A protein surface that mixes positive charges with exposed hydrocarbon asks two things of a binder: to accommodate flexible, well-hydrated arginines and lysines, and to cover the leucines and tyrosine between them. The site studied here, on a bacterial GIY-YIG domain-containing protein, posed that problem for a nanobody (VHH). All structures and binding outcomes were predicted by computation, and none was measured experimentally.

Target sequence: MDPITCRKIEWRGPFSWPDYEKENGLPALPLEKGVYLQAFEYSGGYLIYAAGLTRRYFHTRFKEHTRSYLNGEYNILDVPSATSGIRKEHWHGWEYARNNRDEFEELRSALTPKINYQLCNFRIFVANLGAEPRIHERIESSIMNVLYTQLPPVAELPDRGMFLSKRKPTEQAIILENSCHSILWGLPRHLEI

Starting nanobody: QVQLVESGGGLVQPGGSLRLSCAASGFGDILKKIEELGWFRQAPGQGLEAVALIDVDDGSAYYADSVKGRFTISRDNSKNTLYLQMNSLRAEDTAVYYCAADEKTEDDTEDPFEYWGQGTLVTVSS

The two are predicted to dock like this:
């Protein structure tokens, strides 16, 4: 049978969330597609909050996320707590938000500055692995799941409520070799997906 | 019926400048349904490359690393015209340049950019 496939992945960043480059002094997202990490600064490195992928351009996807954040569809965190490794929510999104739209509308004016602060403080890392969307889904799922198995703050900070598409029993395992010039806390150098 | 028509291509020496135009017609009120406009290029024997994109609503511009600092995307809403100012041209900028438009969508399962022009050739030759 085939030897174990190893794929190298170089995470580049940090990049700014779109429209916050002047405020945070970070470079704009590159004109690329692929996989990404949303992170917060922590202890000389970064705690991963979410992994994702896009078949569109990164800036397009993150502008879609901006609209979802501003509409209360995602979790809204207390950023000073997050950058200290403590998960504290100002608003619980996802299924709760869908079932409690009136509650969000009552809180919208108070939450909007907190949302903007969170977006300004996100640090984005990206990788371009070519046009392999199923592999990208497996990368997203495997990163999030490996973080959840670790100790706080690595396991506690990441987002929850999204669908993650795991490797199927019929799919062959791949070993990712992760590299980054910055410390991405809890991201193993070698990750089976 | 949406149409995008490029113009301004031609032969230019390395280090020169060129300005491409893209006239948009048939959008009517559909411009409210467009998320981004952009320029793409295809060099001989190569795949299509995004060069510069501009967000219709807020005017934010995004550039390929290979053209940052040399190319500027802009638009004139009064004339429904998209521009690409290309400065400090290099031989590797030789390509057919296409204007394209991407509709707003909540469905991210499809590739972006549904409307395309016919292209205009830019040749950078010493």
């Amino acid at each position: 049978m085939d030897p174990i496939t190893c794929r190298k992945i170089e995470w580049r960043g940090p990049f700014s969330w779109p429209d916050y480059e002047k405020e945070n002094g970070l470079p704009a997202l590159p004109l690329e597609k692929g996989v990404y990490l949303q992170a917060f600064e922590y202890s000389g490195g970064y705690l991963i909050y979410a992994a994702g992928l896009t078949r569109r351009y990164f800036h397009t996807r993150f502008k879609e996320h901006t609209r979802s954040y501003l509409n209360g569809e995602y979790n809204i965190l207390d950023v000073p707590s997050a950058t200290s490794g403590i998960r504290k929510e100002h608003w619980h999104g996802w299924e709760y938000a869908r079932n409690n739209r009136d509650e969000f509308e009552e809180l919208r004016s108070a939450l909007t500055p907190k949302i903007n602060y969170q977006l300004c403080n996100f640090r984005i890392f990206v990788a371009n692995l070519g046009a392999e969307p199923r592999i990208h889904e497996r990368i997203e799922s495997s990163i999030m799941n490996v973080l959840y198995t670790q100790l706080p703050p690595v396991a506690e900070l990441p987002d929850r409520g999204m669908f993650l598409s795991k490797r199927k029993p019929t799919e062959q395992a791949i070993i990712l070799e992760n590299s980054c010039h910055s410390i991405l806390w809890g991201l193993p150098r070698h990750l089976e997906i | 019926q949406v149409q995008l028509v490029e113009s301004g291509g031609g032969l230019v020496q390395p280090g020169g400048s060129l300005r491409l135009s893209c006239a948009a017609s048939g959008f009517g009120d559909i411009l409210k349904k467009i998320e981004e406009l952009g320029w793409f290029r295809q060099a001989p024997g190569q795949g299509l490359e995004a060069v510069a994109l501009i967000d219709v609503d807020d005017g934010s511009a995004y550039y390929a690393d290979s053209v940052k600092g040399r190319f500027t995307i802009s638009r004139d809403n009064s004339k429904n015209t998209l521009y690409l100012q290309m400065n400090s041209l290099r031989a590797e900028d030789t390509a057919v340049y296409y204007c394209a438009a991407d509709e707003k969508t909540e469905d991210d399962t499809e590739d972006p950019f549904e409307y395309w022009g016919q292209g205009t050739l830019v040749t950078v030759s010493s």

Residues were numbered sequentially along each chain, not by an antibody scheme. Each round mutated the best design so far, the incumbent, and was judged against it.

## Round 1: positions 35 and 62

The nanobody received two mutations, glutamate 35 to serine in CDR1 and tyrosine 62 to glutamine in CDR2. Glu35 had rested against target Thr60 and formed a salt bridge with Arg67, while Tyr62 lay against target His59 and hydrogen-bonded to Lys63.

The pair was predicted to diminish binding sharply. Ser35 made no stable contact, and although Gln62 touched target Leu31 and hydrogen-bonded to His59, binder Glu36 lost its hold on that histidine and binder Asp55 its salt bridge to target Lys63. Either mutation could have been responsible.

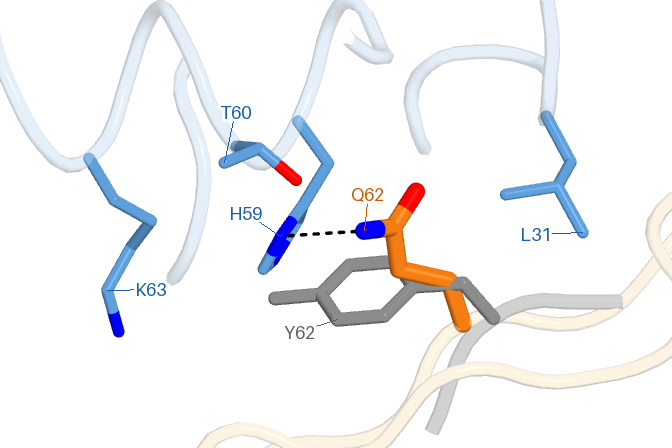
Tyrosine 62 to glutamine, with the old side chain gray, the new one orange, and target Leu31, His59, Thr60 and Lys63 blue. Only one of the repeated predictions is pictured each time, with dashes for its possible hydrogen bonds; the text follows the consensus of the predictions, so the two can differ.

## Round 2: position 62

Binder tyrosine 62, the partner of target His59 and Lys63, was mutated to leucine. A large reduction in affinity was expected, and the nanobody could not be placed reliably on the target. Leucine has neither a flat ring nor a hydroxyl, which suggested that hydrophobicity alone was insufficient here.

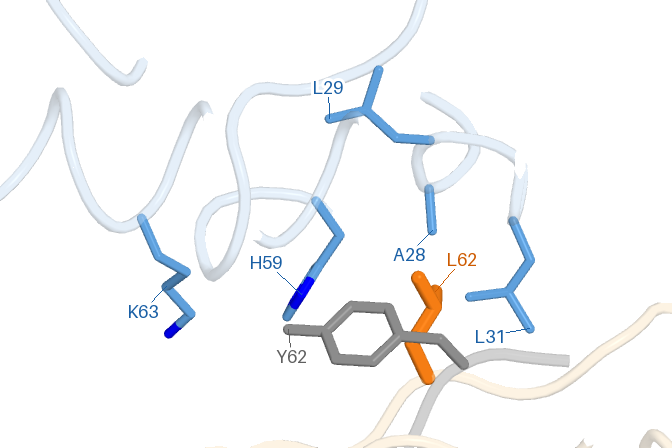
Tyrosine 62 to leucine, with target Ala28, Leu29, Leu31, His59 and Lys63.

## Round 3: positions 55 and 108

Aspartate 55 to tyrosine in CDR2 accompanied aspartate 108 to serine in CDR3. The aspartates had formed salt bridges with target Lys63 and Arg61, respectively.

Together the mutations were predicted to diminish binding. Tyr55 leaned on target Lys63, which lost its hydrogen bond to binder Tyr62, and Ser108 only grazed the target. The new packing probably failed to repay the loss of two charge pairs.

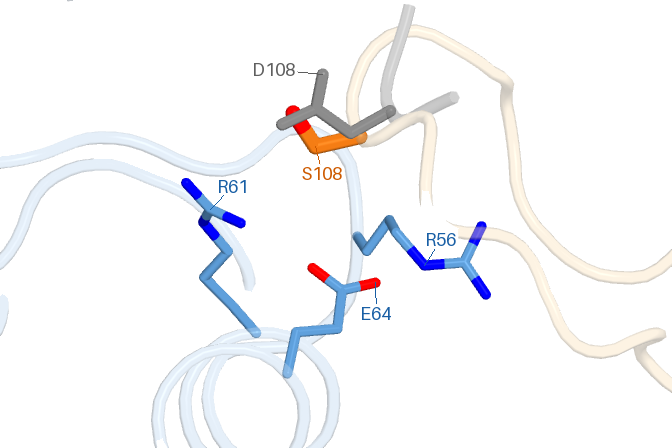
Aspartate 108 to serine, with target Arg56, Arg61 and Glu64.

## Round 4: position 108

Mutating binder aspartate 108 to histidine removed the acid that paired with target Arg61. This was expected to enhance affinity, and the variant became the incumbent.

His108 nestled against target Leu53 and Arg61, and its backbone hydrogen-bonded to that of Arg55. Binder Pro112 also gained contact with target Tyr57. Close packing and main-chain pairing may have been worth more than a salt bridge competing with water.

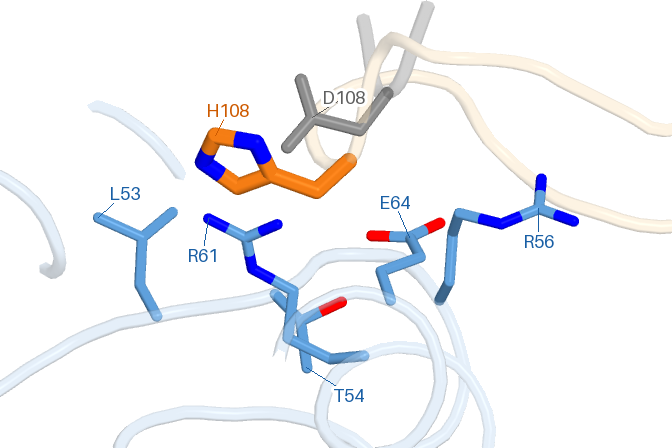
Aspartate 108 to histidine, with target Leu53, Thr54, Arg56, Arg61 and Glu64.

## Round 5: position 35

In CDR1, glutamate 35, which touched target Thr60, was mutated to proline. Predicted binding diminished greatly, and no dependable arrangement of the complex emerged. Proline restricts the backbone and lacks an amide hydrogen, so it may have distorted the loop.

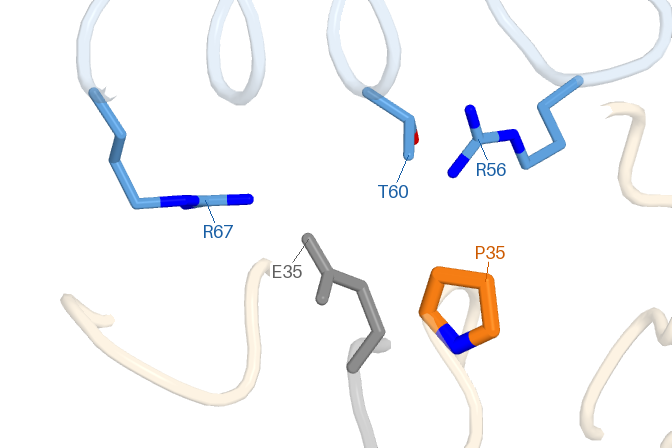
Glutamate 35 to proline, with target Arg56, Thr60 and Arg67.

## Round 6: position 110

Glutamate 110 to glutamine neutralized a CDR3 residue that only brushed target Arg55 and Arg56. Expected affinity was essentially unchanged, and the incumbent stayed. Gln110 made a backbone hydrogen bond to target Arg56. The original charge apparently contributed little, despite the nearby arginines.

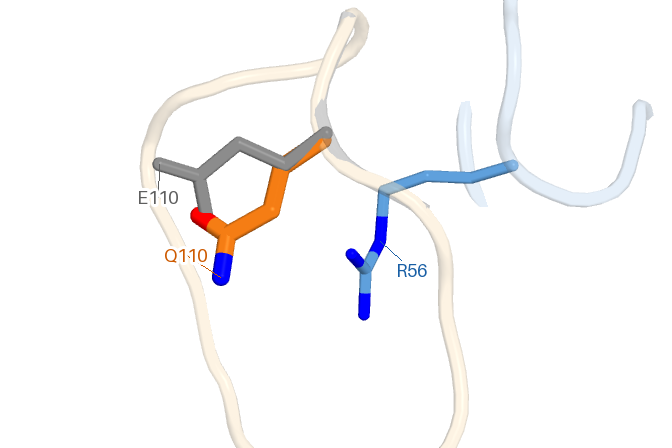
Glutamate 110 to glutamine, with target Arg56.

## Round 7: positions 108 and 109

Histidine 108 to alanine was combined with threonine 109 to glutamine. Both binder residues had made backbone hydrogen bonds to target Arg55, and His108 had also contacted target Leu53 and Arg61.

Predicted binding held about level, and neither mutation was retained. Ala108 preserved the histidine's contacts, hinting that they did not require a ring. Gln109 added packing and a hydrogen bond to target Glu137, perhaps offset by binder Pro112 parting from target Lys33 and Tyr57.

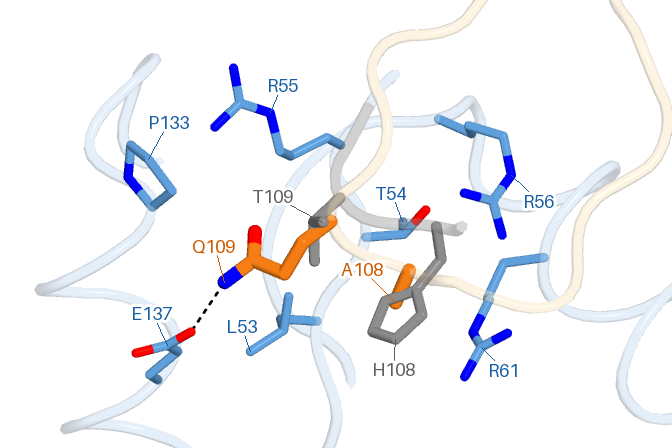
Histidine 108 to alanine and threonine 109 to glutamine, with target Leu53, Thr54, Arg55, Arg56, Arg61, Pro133 and Glu137.

## Round 8: position 110

Binder glutamate 110, still at the fringe of target Arg55 and Arg56, was mutated to valine. The mutation was predicted to boost binding and was carried forward. Val110 remained just as peripheral, so contacts did not explain the gain. Its branched side chain may have favored a suitable CDR3 conformation.

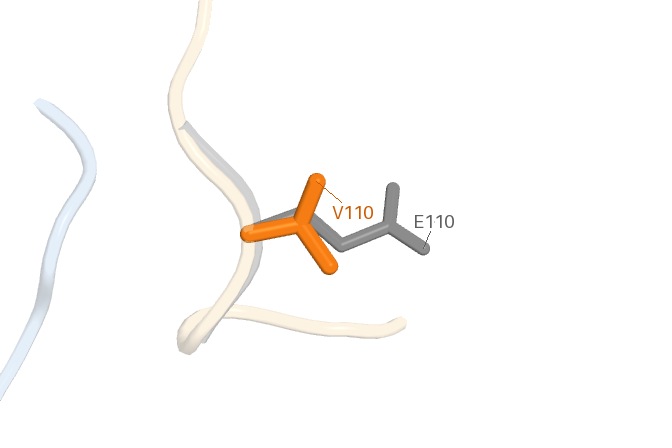
Glutamate 110 to valine, with no target residue near enough to draw.

## Round 9: position 62

Tyrosine 62 to glutamine was now made alone, replacing the binder ring that engaged target His59 and Lys63. It was expected to reduce affinity severely.

As in round 1, Gln62 hydrogen-bonded to target His59 while binder Glu36 lost contact with that residue. New hydrogen bonds elsewhere evidently did not compensate. Together with the leucine result, this suggested that the position needed tyrosine's combination of ring and hydroxyl.

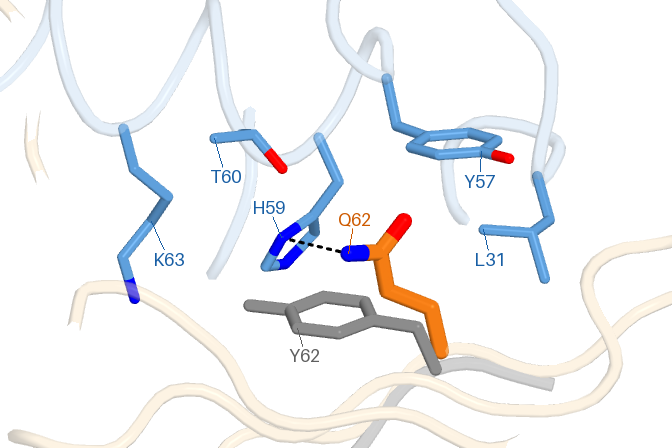
Tyrosine 62 to glutamine, with target Leu31, Tyr57, His59, Thr60 and Lys63.

## Round 10: position 110

Binder valine 110, in marginal contact with target Arg55 and Arg56, was mutated to asparagine. The prediction was for much diminished binding. Asn110 had no persistent partner, but there had been little contact to lose. Loop shape was again a plausible cause, since asparagine favors different backbone geometries from valine.

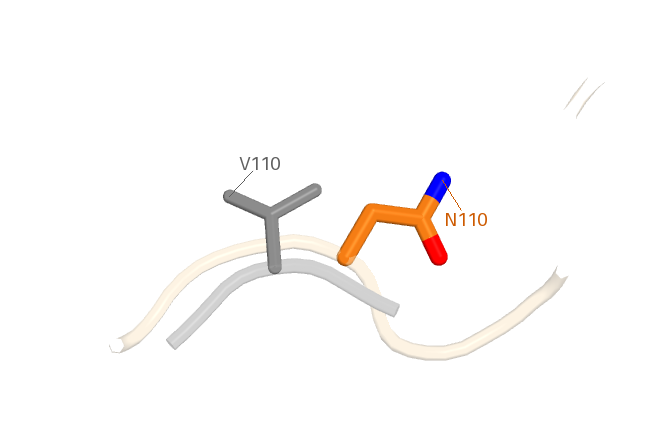
Valine 110 to asparagine, with no target residue within drawing range.

## Round 11: position 36

Glutamate 36 to valine replaced a CDR1 side chain that lay against target His59 and hydrogen-bonded to it. Expected affinity was greatly reduced. Val36 only skimmed target Thr60, and the salt bridge from binder Asp55 to target Lys63 disappeared. In this setting, the short nonpolar residue seemed to surrender an anchor without finding another.

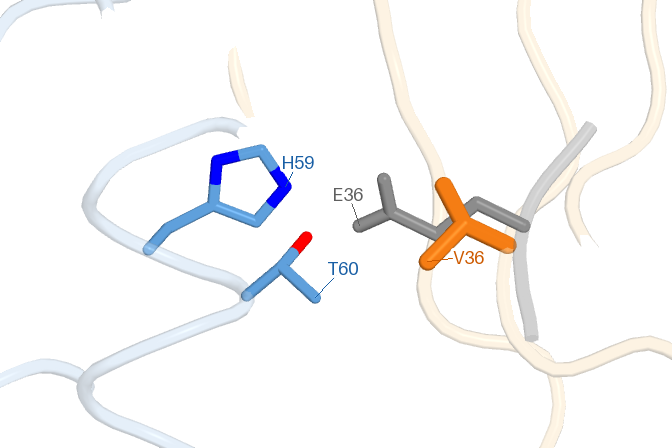
Glutamate 36 to valine, with target His59 and Thr60.

## Round 12: position 53

The binder's leucine 53, seated against target Leu31 and Tyr57, was mutated to valine. This was predicted to diminish binding markedly. Val53 kept no lasting contact, and the nanobody shifted on the target. Valine was probably too short to reach the hydrophobic patch.

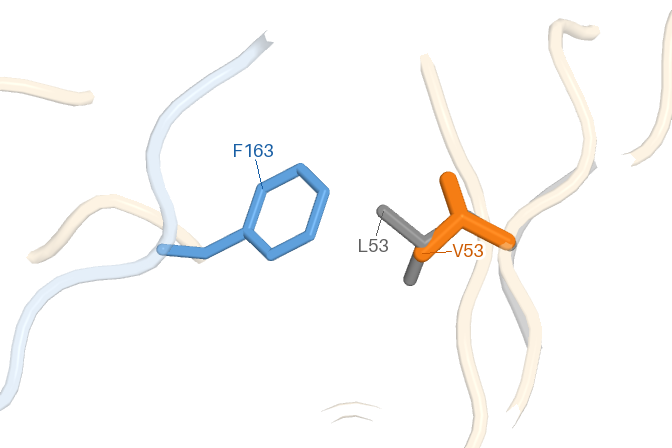
Leucine 53 to valine, with the old binder overlaid on the new pose and target Phe163 drawn.

## Round 13: positions 36 and 113

Glutamate 36 to valine was paired with phenylalanine 113 to leucine in CDR3. Glu36 had engaged target His59, and Phe113 had lain against target Tyr57. The combination was expected to enhance affinity and became the incumbent.

Leu113 had no stable contact, while Val36 now met target Tyr57. Binder Asp102 switched its salt bridge from target Arg56 to Lys33, which also paired with binder Glu114. Only Leu113 distinguished this variant from that of round 11, so removing the phenyl ring may have made room for valine to reach the tyrosine. Leu113 was never tested alone.

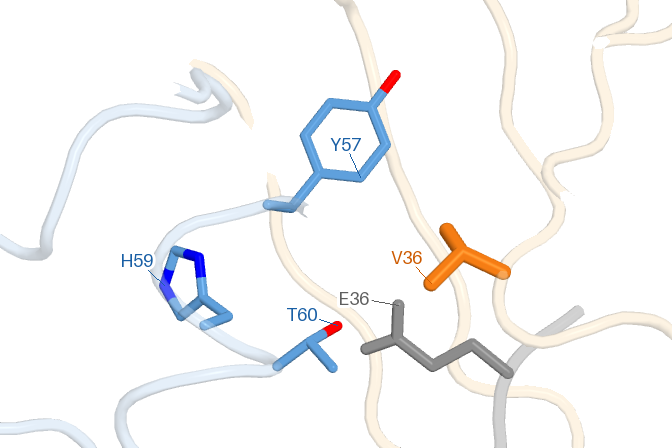
Glutamate 36 to valine, with target Tyr57, His59 and Thr60.

## Round 14: position 55

Binder aspartate 55, a salt-bridge partner of target Lys63, was mutated to tryptophan. Little change in binding was predicted, and aspartate was kept. Trp55 spread over target Tyr57 and His59 and hydrogen-bonded to Thr60, while binder Ser60 and Tyr62 took up contacts with target Lys63. These gains appeared to balance the lost charge pair.

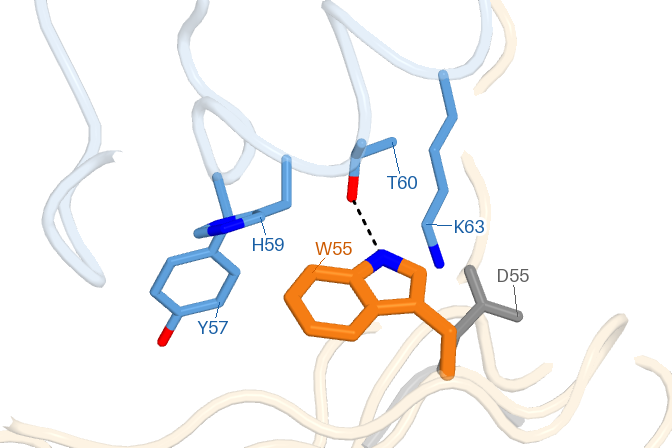
Aspartate 55 to tryptophan, with target Tyr57, His59, Thr60 and Lys63.

## Round 15: positions 53 and 108

Leucine 53 to alanine came with histidine 108 to aspartate. The binder's leucine had covered target Leu31 and Tyr57, and its histidine had contacted target Leu53, Thr54 and Arg61 while pairing with the Arg55 backbone.

A steep reduction in affinity was expected. Ala53 reached only target Leu31, and binder Phe40 lost contact with target Tyr57. Asp108 formed hydrogen bonds and a salt bridge to target Arg56, but neither it nor binder Thr109 covered target Leu53. Lost packing probably outweighed the polar gains, though the two mutations' effects could not be separated.

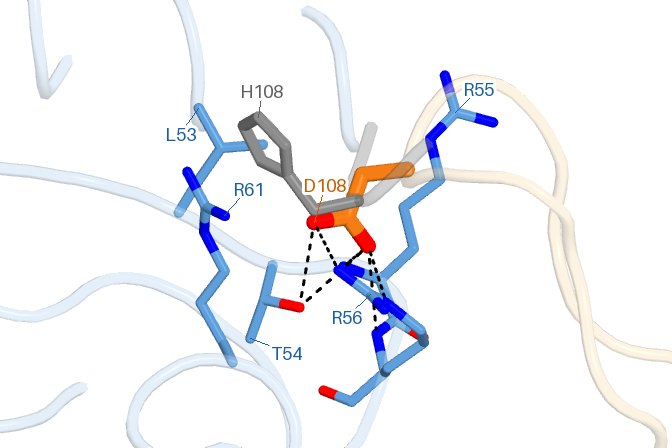
Histidine 108 to aspartate, with target Leu53, Thr54, Arg55, Arg56 and Arg61.

## Final design and target preferences

The round 13 variant was best overall, carrying Val36, His108, Val110 and Leu113. Together these were predicted to boost binding greatly over the start.

Final nanobody: QVQLVESGGGLVQPGGSLRLSCAASGFGDILKKIEVLGWFRQAPGQGLEAVALIDVDDGSAYYADSVKGRFTISRDNSKNTLYLQMNSLRAEDTAVYYCAADEKTEDHTVDPLEYWGQGTLVTVSS

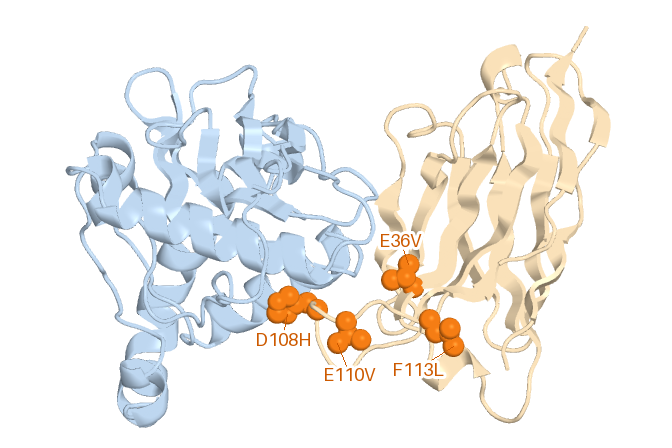
The final complex, with the target pale blue, the binder pale orange and side chains that differ from the start as orange spheres.

The predictions favored a hydrophobic center over target Leu31 and Tyr57, supplied by binder Leu53, Phe40, Ala50 and Val36, with binder Tyr62 against target His59. In CDR3 they favored a residue at 108 that packed against target Leu53 and paired with the Arg55 backbone, along with valine at 110. Binder acids met the surrounding positive charges: Asp55 and Asp58 at target Lys63, Asp102 and Glu114 at Lys33, and Asp111 at Arg55.

On the binder, the predictions disfavored leucine or glutamine at 62, a shorter side chain at 53, proline at 35, asparagine at 110, and Val36 while Phe113 remained. They also did not favor an acid beside every positive charge, since uncharged residues did better at 108 and 110, and about as well at 55 in the case of tryptophan.